# Side-chain requirements of a nanobody designed against an Actinomadura transcriptional regulator

The target is a winged helix-turn-helix transcriptional regulator from Actinomadura, possibly a single domain of the full protein.

Target sequence: MAQINLDGARPLYLQVADDLEAQIADGTIPRGGRVPSATQICDTYDVSRRTANEALRVLRDKGLVHGVVGRGTFVVEQDD

The binder is a nanobody (VHH), numbered sequentially along its chain rather than by an antibody scheme.

Starting design: QVQLQESGGGLVQAGGSLRLSCAASGTIHGIKSMGWYRQAPGKERELVASIFFNGRANYADSVKGRFTISRDNAKNTVYLQMNSLKPEDTAVYYCAVIIAINPFTSDTKTYWGQGTQVTVSS

In silico complex, binder last:
């Protein structure tokens, strides 16, 4: 039976989101800290702006980050 | 505070295969590029292969069709599958990773492994 490599099939925007989530979890991006902008994500991960925005949306939908109008996207301060 | 763990070098007969790996750990704001350079005695260090987060890869002409680079983003690990090895491939192979310094700038830093010897006997 062939071993399935699930990581190789995972969509790129989810891989970006996973990497950012890992940085939040290990404190590389601290609670209340600023999350990279879509432009910075494009530069770091060599992805399209659509991919970067989709990754940020995943983090928002999970409740890990929130937007502040005019200020950017930030990690949620408290674990509820 | 990035650490690199390399493995996979050694001695092999011509026509044989080796697989190199390099895992990055520590405080990482994102790994833009991972790859391998090599340096034979008396020669300059040269790029062998590199790969971006999105899977886009580059190869030196001398290794195209024989070497395959791949990357596991979940493990921050790069692999170099080296097939059809030739005595000319004998060198010290260095893992190189380009990591974002922080999430607020486009500045990067390159981290180098200690190197692993690959020796291909005729």
């Amino acid at each position: 039976m062939a071993q399935i490599n699930l990581d190789g099939a995972r969509p790129l925007y989810l891989q970006v989101a996973d990497d950012l989530e890992a940085q939040i979890a290990d404190g590389t991006i601290p609670r209340g800290g600023r999350v990279p902008s879509a432009t910075q994500i494009c530069d770091t991960y060599d992805v399209s702006r659509r991919t970067a925005n989709e990754a940020l949306r995943v983090l928002r939908d999970k409740g890990l980050v929130h937007g502040v109008v005019g200020r950017g996207t930030f990690v949620v301060e408290q674990d509820d | 505070q990035v650490q690199l763990q390399e493995s996979g070098g050694g001695l092999v007969q011509a026509g044989g295969s080796l697989r190199l790996s390099c895992a990055a750990s520590g405080t990482i704001h994102g790994i833009k590029s991972m790859g391998w350079y090599r340096q034979a005695p008396g020669k300059e260090r040269e790029l062998v292969a590199s790969i971006f987060f999105n899977g886009r890869a580059n190869y030196a002409d001398s290794v195209k069709g024989r070497f395959t680079i791949s990357r596991d983003n979940a493990k921050n690990t790069v692999y170099l599958q080296m097939n059809s090895l030739k005595p000319e491939d004998t060198a010290v192979y260095y893992c190189a990773v380009i990591i974002a310094i922080n999430p607020f700038t486009s500045d990067t830093k390159t981290y180098w492994g200690q190197g692993t010897q690959v020796t291909v006997s005729s």

All structures and binding changes described here are computational predictions, and none has been observed experimentally.

The site on the target comprises a helical face running from L12 to D26, loop residues between T28 and P36, and a second helical segment from Q40 to Y45, followed by D46 and V47. It mixes hydrophobic side chains with acidic and amide groups.

In the starting design, CDR1 rests T27 and H29 against target T28, while its K32 forms a salt bridge with target D43. In CDR2, F53 lies against target L12, Q15, V16, D19 and Y45, and both N54 and R56 engage target D46. Framework N73 hydrogen-bonds to target Q15, and CDR3 residues P103 and F104 reach target R34, P36 and Q40. Each variant is built on and compared with the current lead, initially this design.

## I31V

The binder bearing I31V is predicted to underperform the current lead. In CDR1, I31 only grazes target T44, and the shorter valine makes no persistent contact. The binder shifts, bringing its H29 to target Q23 and D26 and its G30 backbone to target D19. Meanwhile, binder F53 leaves target D19 and binder N54 leaves target L12, losses that may outweigh the gains.

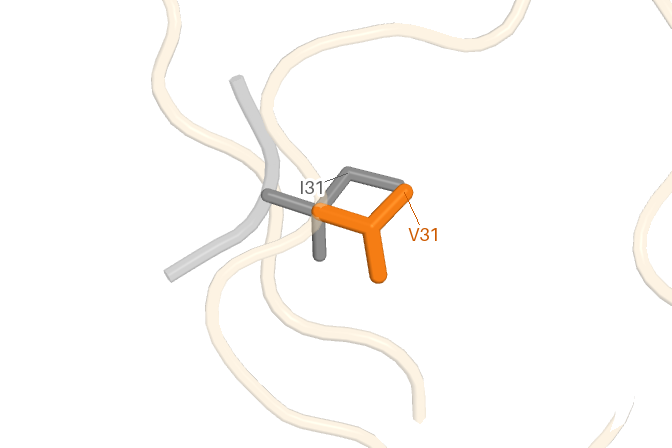
Binder I31V, with the old side chain gray and the new one orange; target residues, blue in the close-ups, are too distant to be drawn here. Only one of the repeated predictions is pictured each time, with dashes for its possible hydrogen bonds; the text follows the consensus of the predictions, so the two can differ.

## F52K + N54S

In the model, F52K + N54S pushes binding upward. In CDR2, K52 settles against target D46, which phenylalanine only brushes. S54 gives up the asparagine's contact with target L12 but keeps the hydrogen bond to the target D46 backbone. It adds packing and a hydrogen bond to that aspartate's side chain, along with a main-chain hydrogen bond to the backbone of target Y45.

The pose shifts, moving binder H29 from target T28 to A22, Q23 and D26. A small hydroxyl side chain plausibly lets CDR2 approach the acidic loop more closely, although the substitutions are not separated here. This variant becomes the current lead.

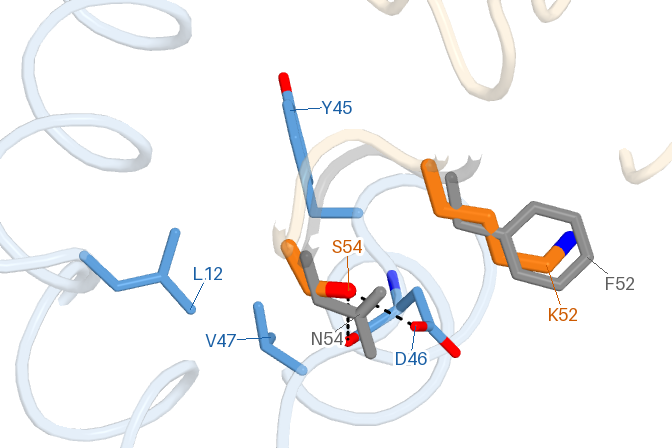
Binder F52K + N54S beside target L12, Y45, D46 and V47.

## N102S

With N102S in place, predicted binding stays about level. Neither asparagine nor serine maintains a target contact from this CDR3 position, and the substitution is not retained.

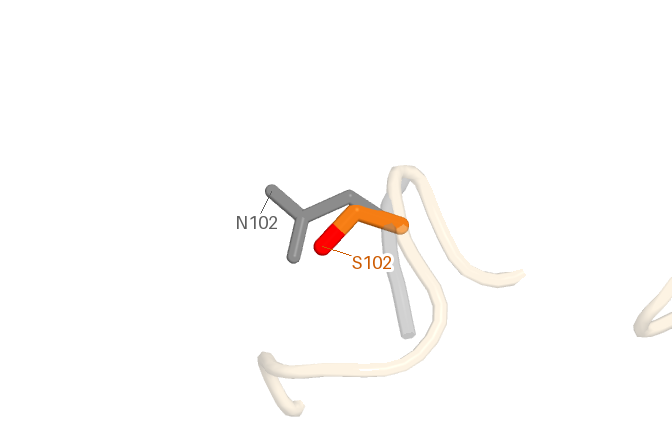
Binder N102S, with no target residue near enough to draw.

## F53L + G55F

Calculations indicate that F53L + G55F strongly disfavors complex formation. No reliable pose emerges, so the new CDR2 contacts are unknown. Leucine may cover the patch around target L12, V16 and Y45 less fully than the aromatic ring. Equally, a bulky residue in place of G55, which has no lasting contact, may distort the binder loop.

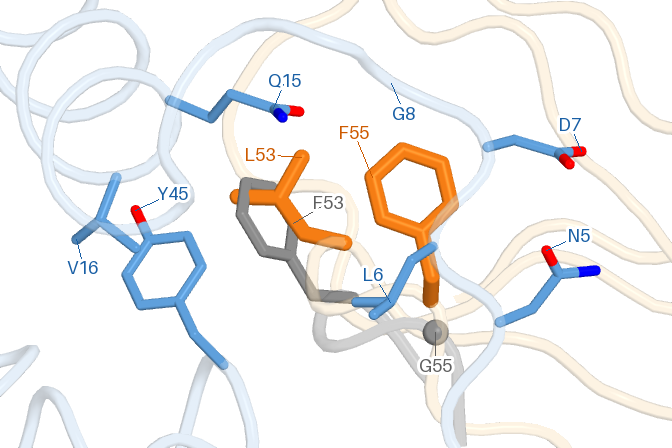
Binder F53L + G55F with target N5 to G8, Q15, V16 and Y45.

## H29R + G30I + I31L

Set against the current lead, the H29R + G30I + I31L variant is a far weaker predicted binder. R29 forms a salt bridge with target D26 and still touches Q23, but lacks the histidine's packing against A22 and D26. Binder I30 keeps the backbone hydrogen bond to target D19 and adds contact with Q23, while position 31 remains unengaged.

As the pose shifts, binder K32 trades its salt bridge to target D43 and its packing against T44 for a hydrogen bond to the T44 backbone, and binder F53 leaves target D19. The new charge pair apparently cannot offset the wider rearrangement.

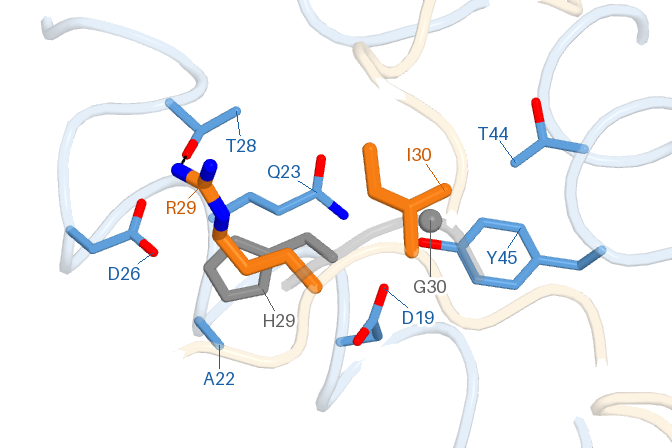
Binder H29R + G30I near target D19, A22, Q23, D26 and T44.

## G30K

The G30K variant shows much poorer computed binding. Lysine preserves the glycine's backbone hydrogen bond to target D19 and adds packing against Q23, so the contacts do not explain the decline. A long, charged side chain may be costly to accommodate here without a salt-bridge partner.

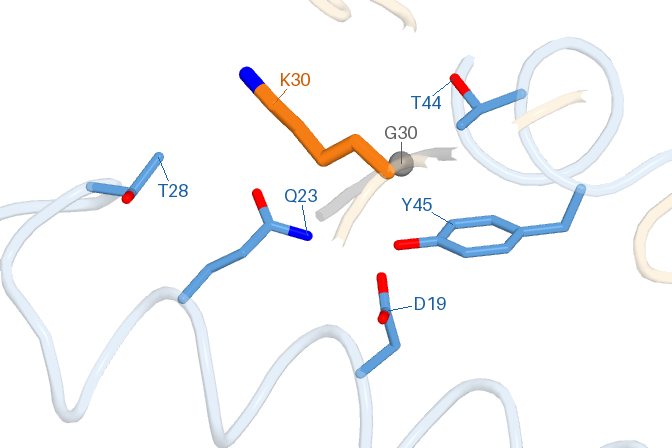
Binder G30K among target D19, Q23, T28, T44 and Y45.

## S54N + P103S

The binder bearing S54N + P103S is expected to underperform the current lead by a wide margin. Of the serine's contacts, N54 retains only the hydrogen bond to the target D46 backbone. In CDR3, S103 stays against target P36 and adds a hydrogen bond to Q23, and binder K52 gains a salt bridge with target D46. Loss of the S54 network is a likely cause, though removing the rigid proline may contribute.

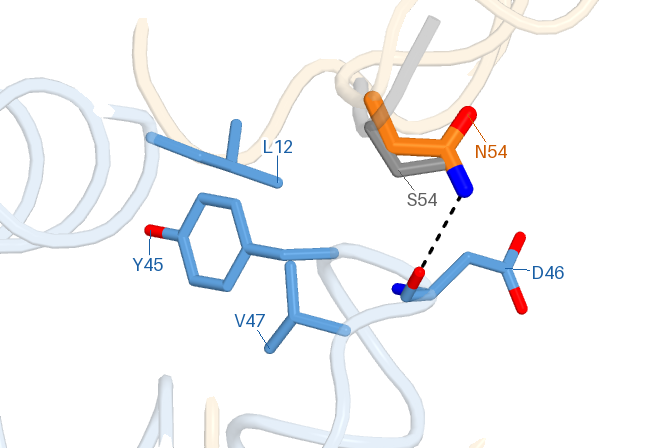
Binder S54N beside target L12, Y45, D46 and V47.

## Y59V + F104V

Y59V + F104V moves modelled binding essentially nowhere, and the current lead stands. Position 59 in CDR2 has no persistent contact in either form. V104 preserves the packing against target R34 and the backbone hydrogen bond to Q40, while binder P103 gains contact with target I29. An aromatic ring thus appears dispensable at position 104.

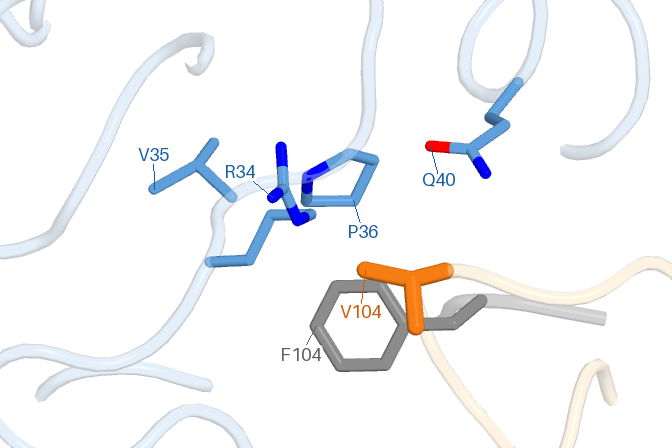
Binder F104V with target R34, V35, P36 and Q40.

## I51F + Y59F + S106Y

With I51F + Y59F + S106Y in place, predicted binding falls. In CDR3, Y106 lies against target D43, which serine scarcely reaches, and the pose shifts. Positions 51 and 59 hold no target contact before or after. The contacts offer no clear cause, although extra bulk at 51 could disturb the support of CDR2.

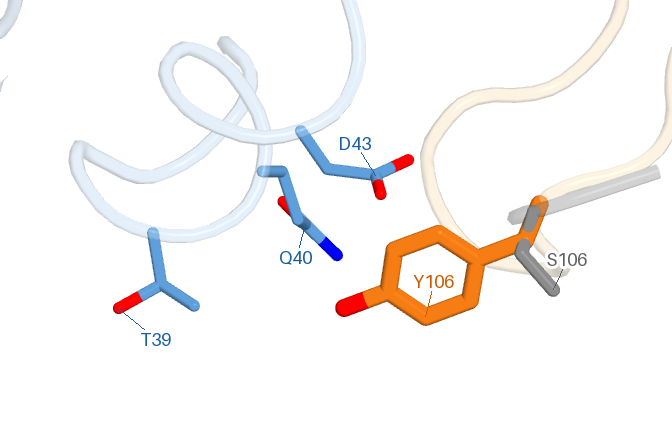
Binder S106Y near target T39, Q40 and D43.

## F53V + S54T + F104L

The calculations indicate that F53V + S54T + F104L heavily disfavors complex formation, and they yield no dependable pose. Because position 104 has already tolerated valine, suspicion falls on CDR2. V53 lacks the ring that spans target L12 to Y45, and the added methyl of T54 may crowd the hydrogen bonds to target Y45 and D46.

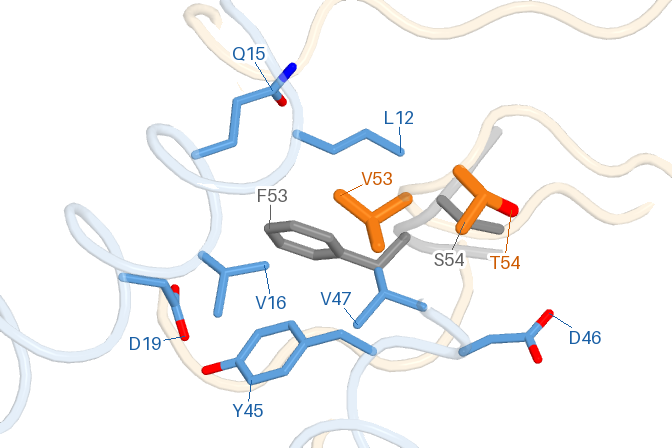
Binder F53V + S54T with target L12, Q15, V16, Y45 and D46.

## H29Y + S54K

Compared with the current lead, the H29Y + S54K variant is modelled as a much weaker binder. Its placement on the target is uncertain. Both substitutions enlarge engaged side chains: tyrosine may not reproduce the histidine's fit against target A22, Q23 and D26, and lysine, despite its complementary charge, may be too long to replace serine beside target D46.

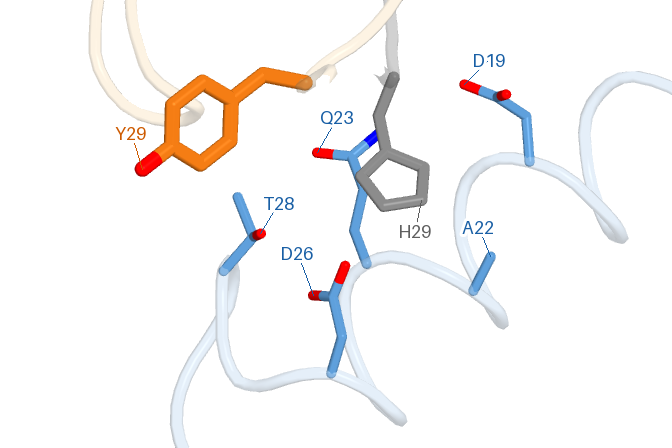
Binder H29Y, superimposed on the earlier design's pose, with target D19, A22, Q23, D26 and T28.

## H29K + K32N + R56Y

The H29K + K32N + R56Y variant shows far poorer predicted binding, with no well-defined complex. It removes the charges through which binder K32 pairs with target D43 and binder R56 with target D46, as well as the histidine ring beside target D26. Losing the salt bridges probably matters on this acidic surface, but the individual costs are unresolved.

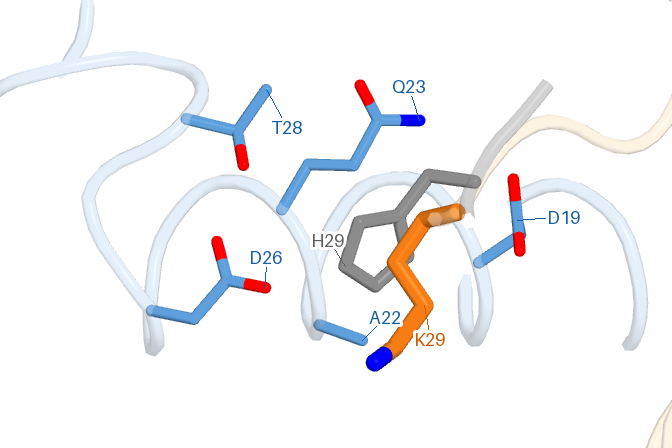
Binder H29K near target D19, A22, Q23, D26 and T28.

## H29V + I51L + F53H

In the model, the binder bearing H29V + I51L + F53H falls far short of the current lead and cannot be placed reliably. Valine cannot supply the side-chain hydrogen bond to target D26, and H53 offers a smaller, more polar ring to target L12 and V16. Either could be responsible, as could an indirect effect of replacing the noncontacting binder I51.

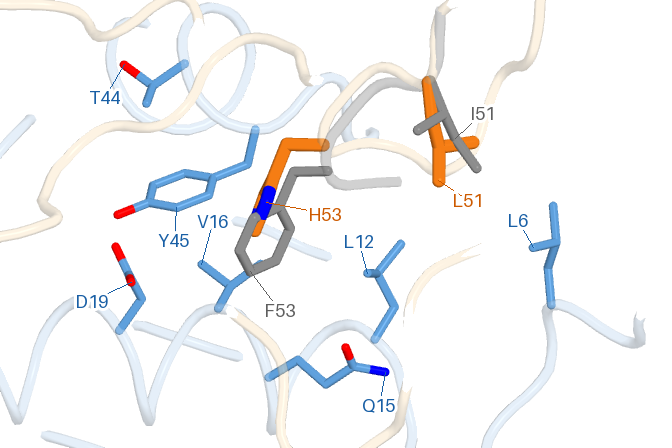
Binder I51L + F53H, superimposed on the earlier design's pose, with target L12, Q15, V16, D19 and Y45.

## K52A

K52A pushes computed binding in neither direction, and lysine is kept. Alanine still rests against target D46, so neither length nor positive charge seems necessary here. This suggests that the earlier gain from F52K + N54S comes from the serine, from removing phenylalanine, or from both.

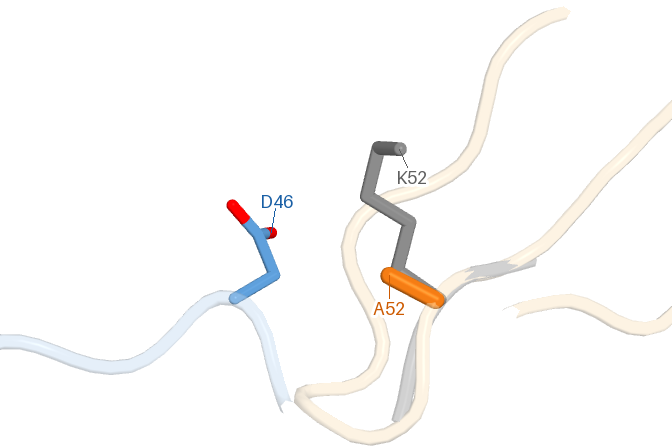
Binder K52A beside target D46.

## I31V on the F52K + N54S background

With I31V in place on this background, predicted binding rises, and the variant becomes the current lead. Neither residue holds a target contact, so the contacts leave the gain unexplained. The same substitution is unfavorable in the starting design, where it shifts the pose, so its effect evidently depends on the accompanying CDR2 residues.

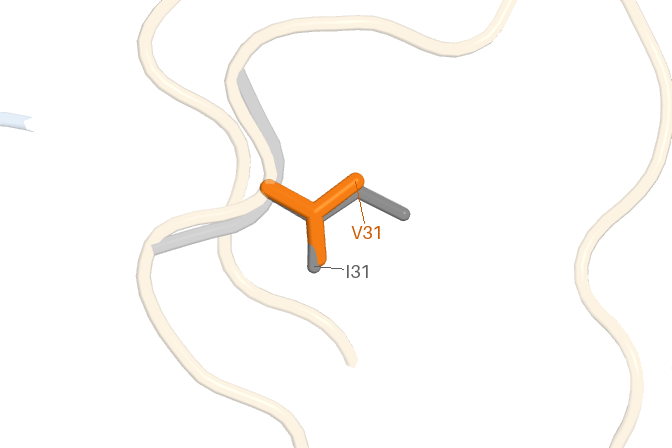
Binder I31V, with no target residue within drawing distance.

## G30N + F104Y + T105S

Calculations indicate that G30N + F104Y + T105S favors complex formation, and all three substitutions pass into the current lead. N30 keeps the backbone hydrogen bond to target D19, adds hydrogen bonds to Q23 and Y45, and lies against T44. Unlike isoleucine or lysine, its compact amide appears to find polar partners on both helices.

Binder Y104 still contacts target R34 and now hydrogen-bonds to its backbone. It exchanges packing against target V35 and Q40 for contact with P36 and a main-chain hydrogen bond to Q40. Position 105 remains unengaged. Binder P103 moves from target P36 to T28 and I29, and binder F53 leaves target D19. The new hydrogen bonds plausibly account for the gain, but no single substitution can be credited.

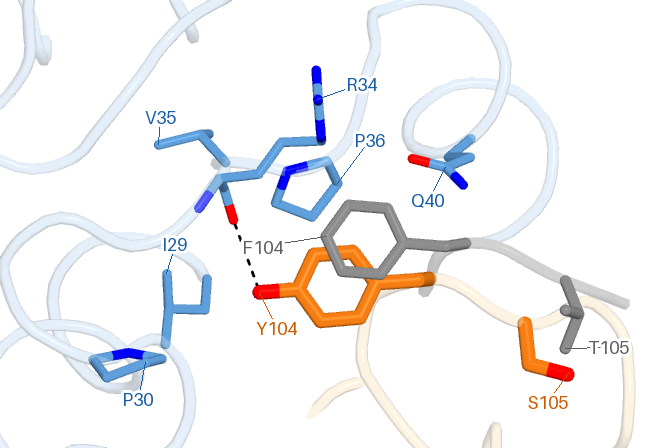
Binder F104Y + T105S with target I29, P30, R34, V35, P36 and Q40.

## F53R

Set against the current lead, the F53R variant is predicted to be a far weaker binder. Arginine still touches target L12, Q15 and Y45 and hydrogen-bonds to Q15, but loses V16. The neighboring binder S54 also loses its hydrogen bonds to target Y45 and D46. New contacts from binder H29, K32 and N73 to target D19, D43 and Q15, respectively, do not compensate. Phenylalanine seems both to fill the hydrophobic patch and to hold the serine in register.

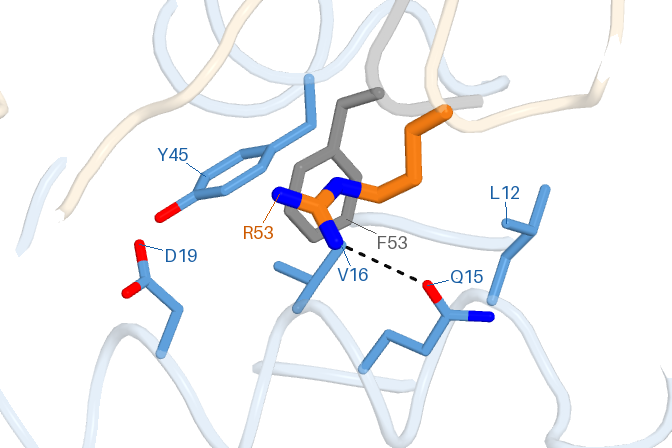
Binder F53R among target L12, Q15, V16, D19 and Y45.

## T27S + S54I

The T27S + S54I variant shows much poorer modelled binding. Position 27 in CDR1 only skims target D26 with either side chain. I54 lies against target L12, D46 and V47 but makes none of the serine's hydrogen bonds, while binder K52 gains a salt bridge with target D46. Hydrophobic contact appears a poor exchange for the polar network at position 54.

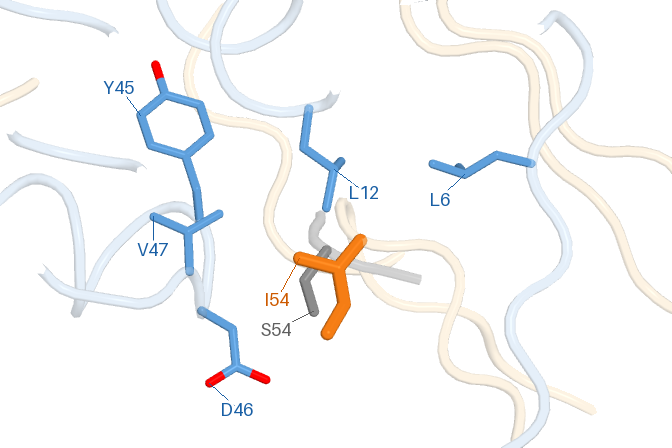
Binder S54I with target L6, L12, Y45, D46 and V47.

## F53Q + P103S

The binder bearing F53Q + P103S is predicted to underperform the current lead severely. Q53 touches target L12 and hydrogen-bonds to Q15, but loses the ring's packing against Q15, V16 and Y45. Binder S103 leaves target T28 and I29 for P36 and a hydrogen bond to Q23. As with F53R, binder H29 and K32 gain hydrogen bonds while S54 loses its own, a recurrence that points to position 53 without clearing P103S.

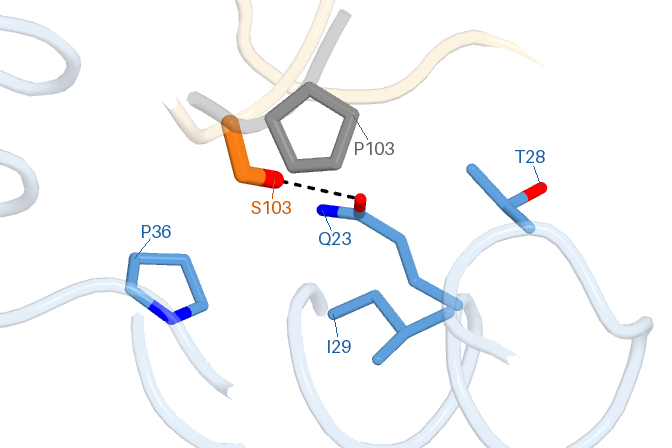
Binder P103S near target Q23, T28, I29 and P36.

## The final design and what the target favors

The best design carries G30N + I31V + F52K + N54S + F104Y + T105S. It is predicted to bind far better than the starting design, and its interface is modelled with confidence.

Final design: QVQLQESGGGLVQAGGSLRLSCAASGTIHNVKSMGWYRQAPGKERELVASIKFSGRANYADSVKGRFTISRDNAKNTVYLQMNSLKPEDTAVYYCAVIIAINPYSSDTKTYWGQGTQVTVSS

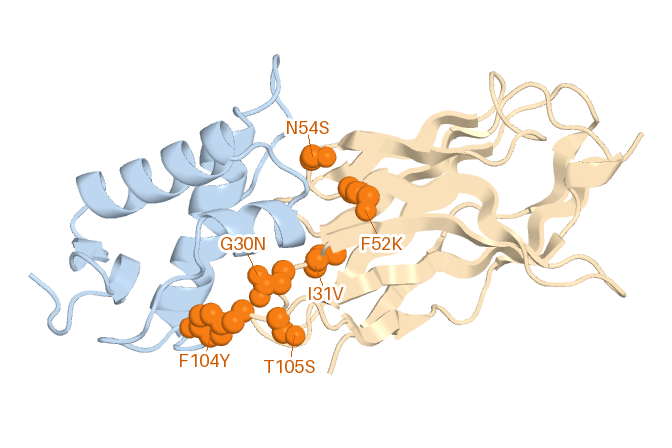
The whole final complex, with the target pale blue, the binder pale orange and side chains that differ from the start as orange spheres.

The predictions favor an interface centered on CDR2, with phenylalanine at 53 covering target L12, Q15, V16 and Y45, and serine at 54 hydrogen-bonding to target Y45 and D46. In CDR1 they favor histidine at 29 against target A22, Q23 and D26, a compact amide at 30 between target Q23 and Y45, and, alongside this CDR2, valine at 31. Positive side chains at binder 32 and 56 complement target D43 and D46, and proline at 103 meets target T28 and I29. The evidence for H29, N30, K32, R56 and P103 comes from combined substitutions and is correspondingly less certain.

Binder positions 52, 102 and 104 appear more permissive, although tyrosine at 104 offers a hydrogen bond to the target R34 backbone. The predictions argue against smaller or polar residues at 53, anything larger than serine at 54, and lysine at 30. They also suggest that a new salt bridge or hydrogen bond elsewhere is unlikely to repay disruption of the binder's F53 and S54 contacts.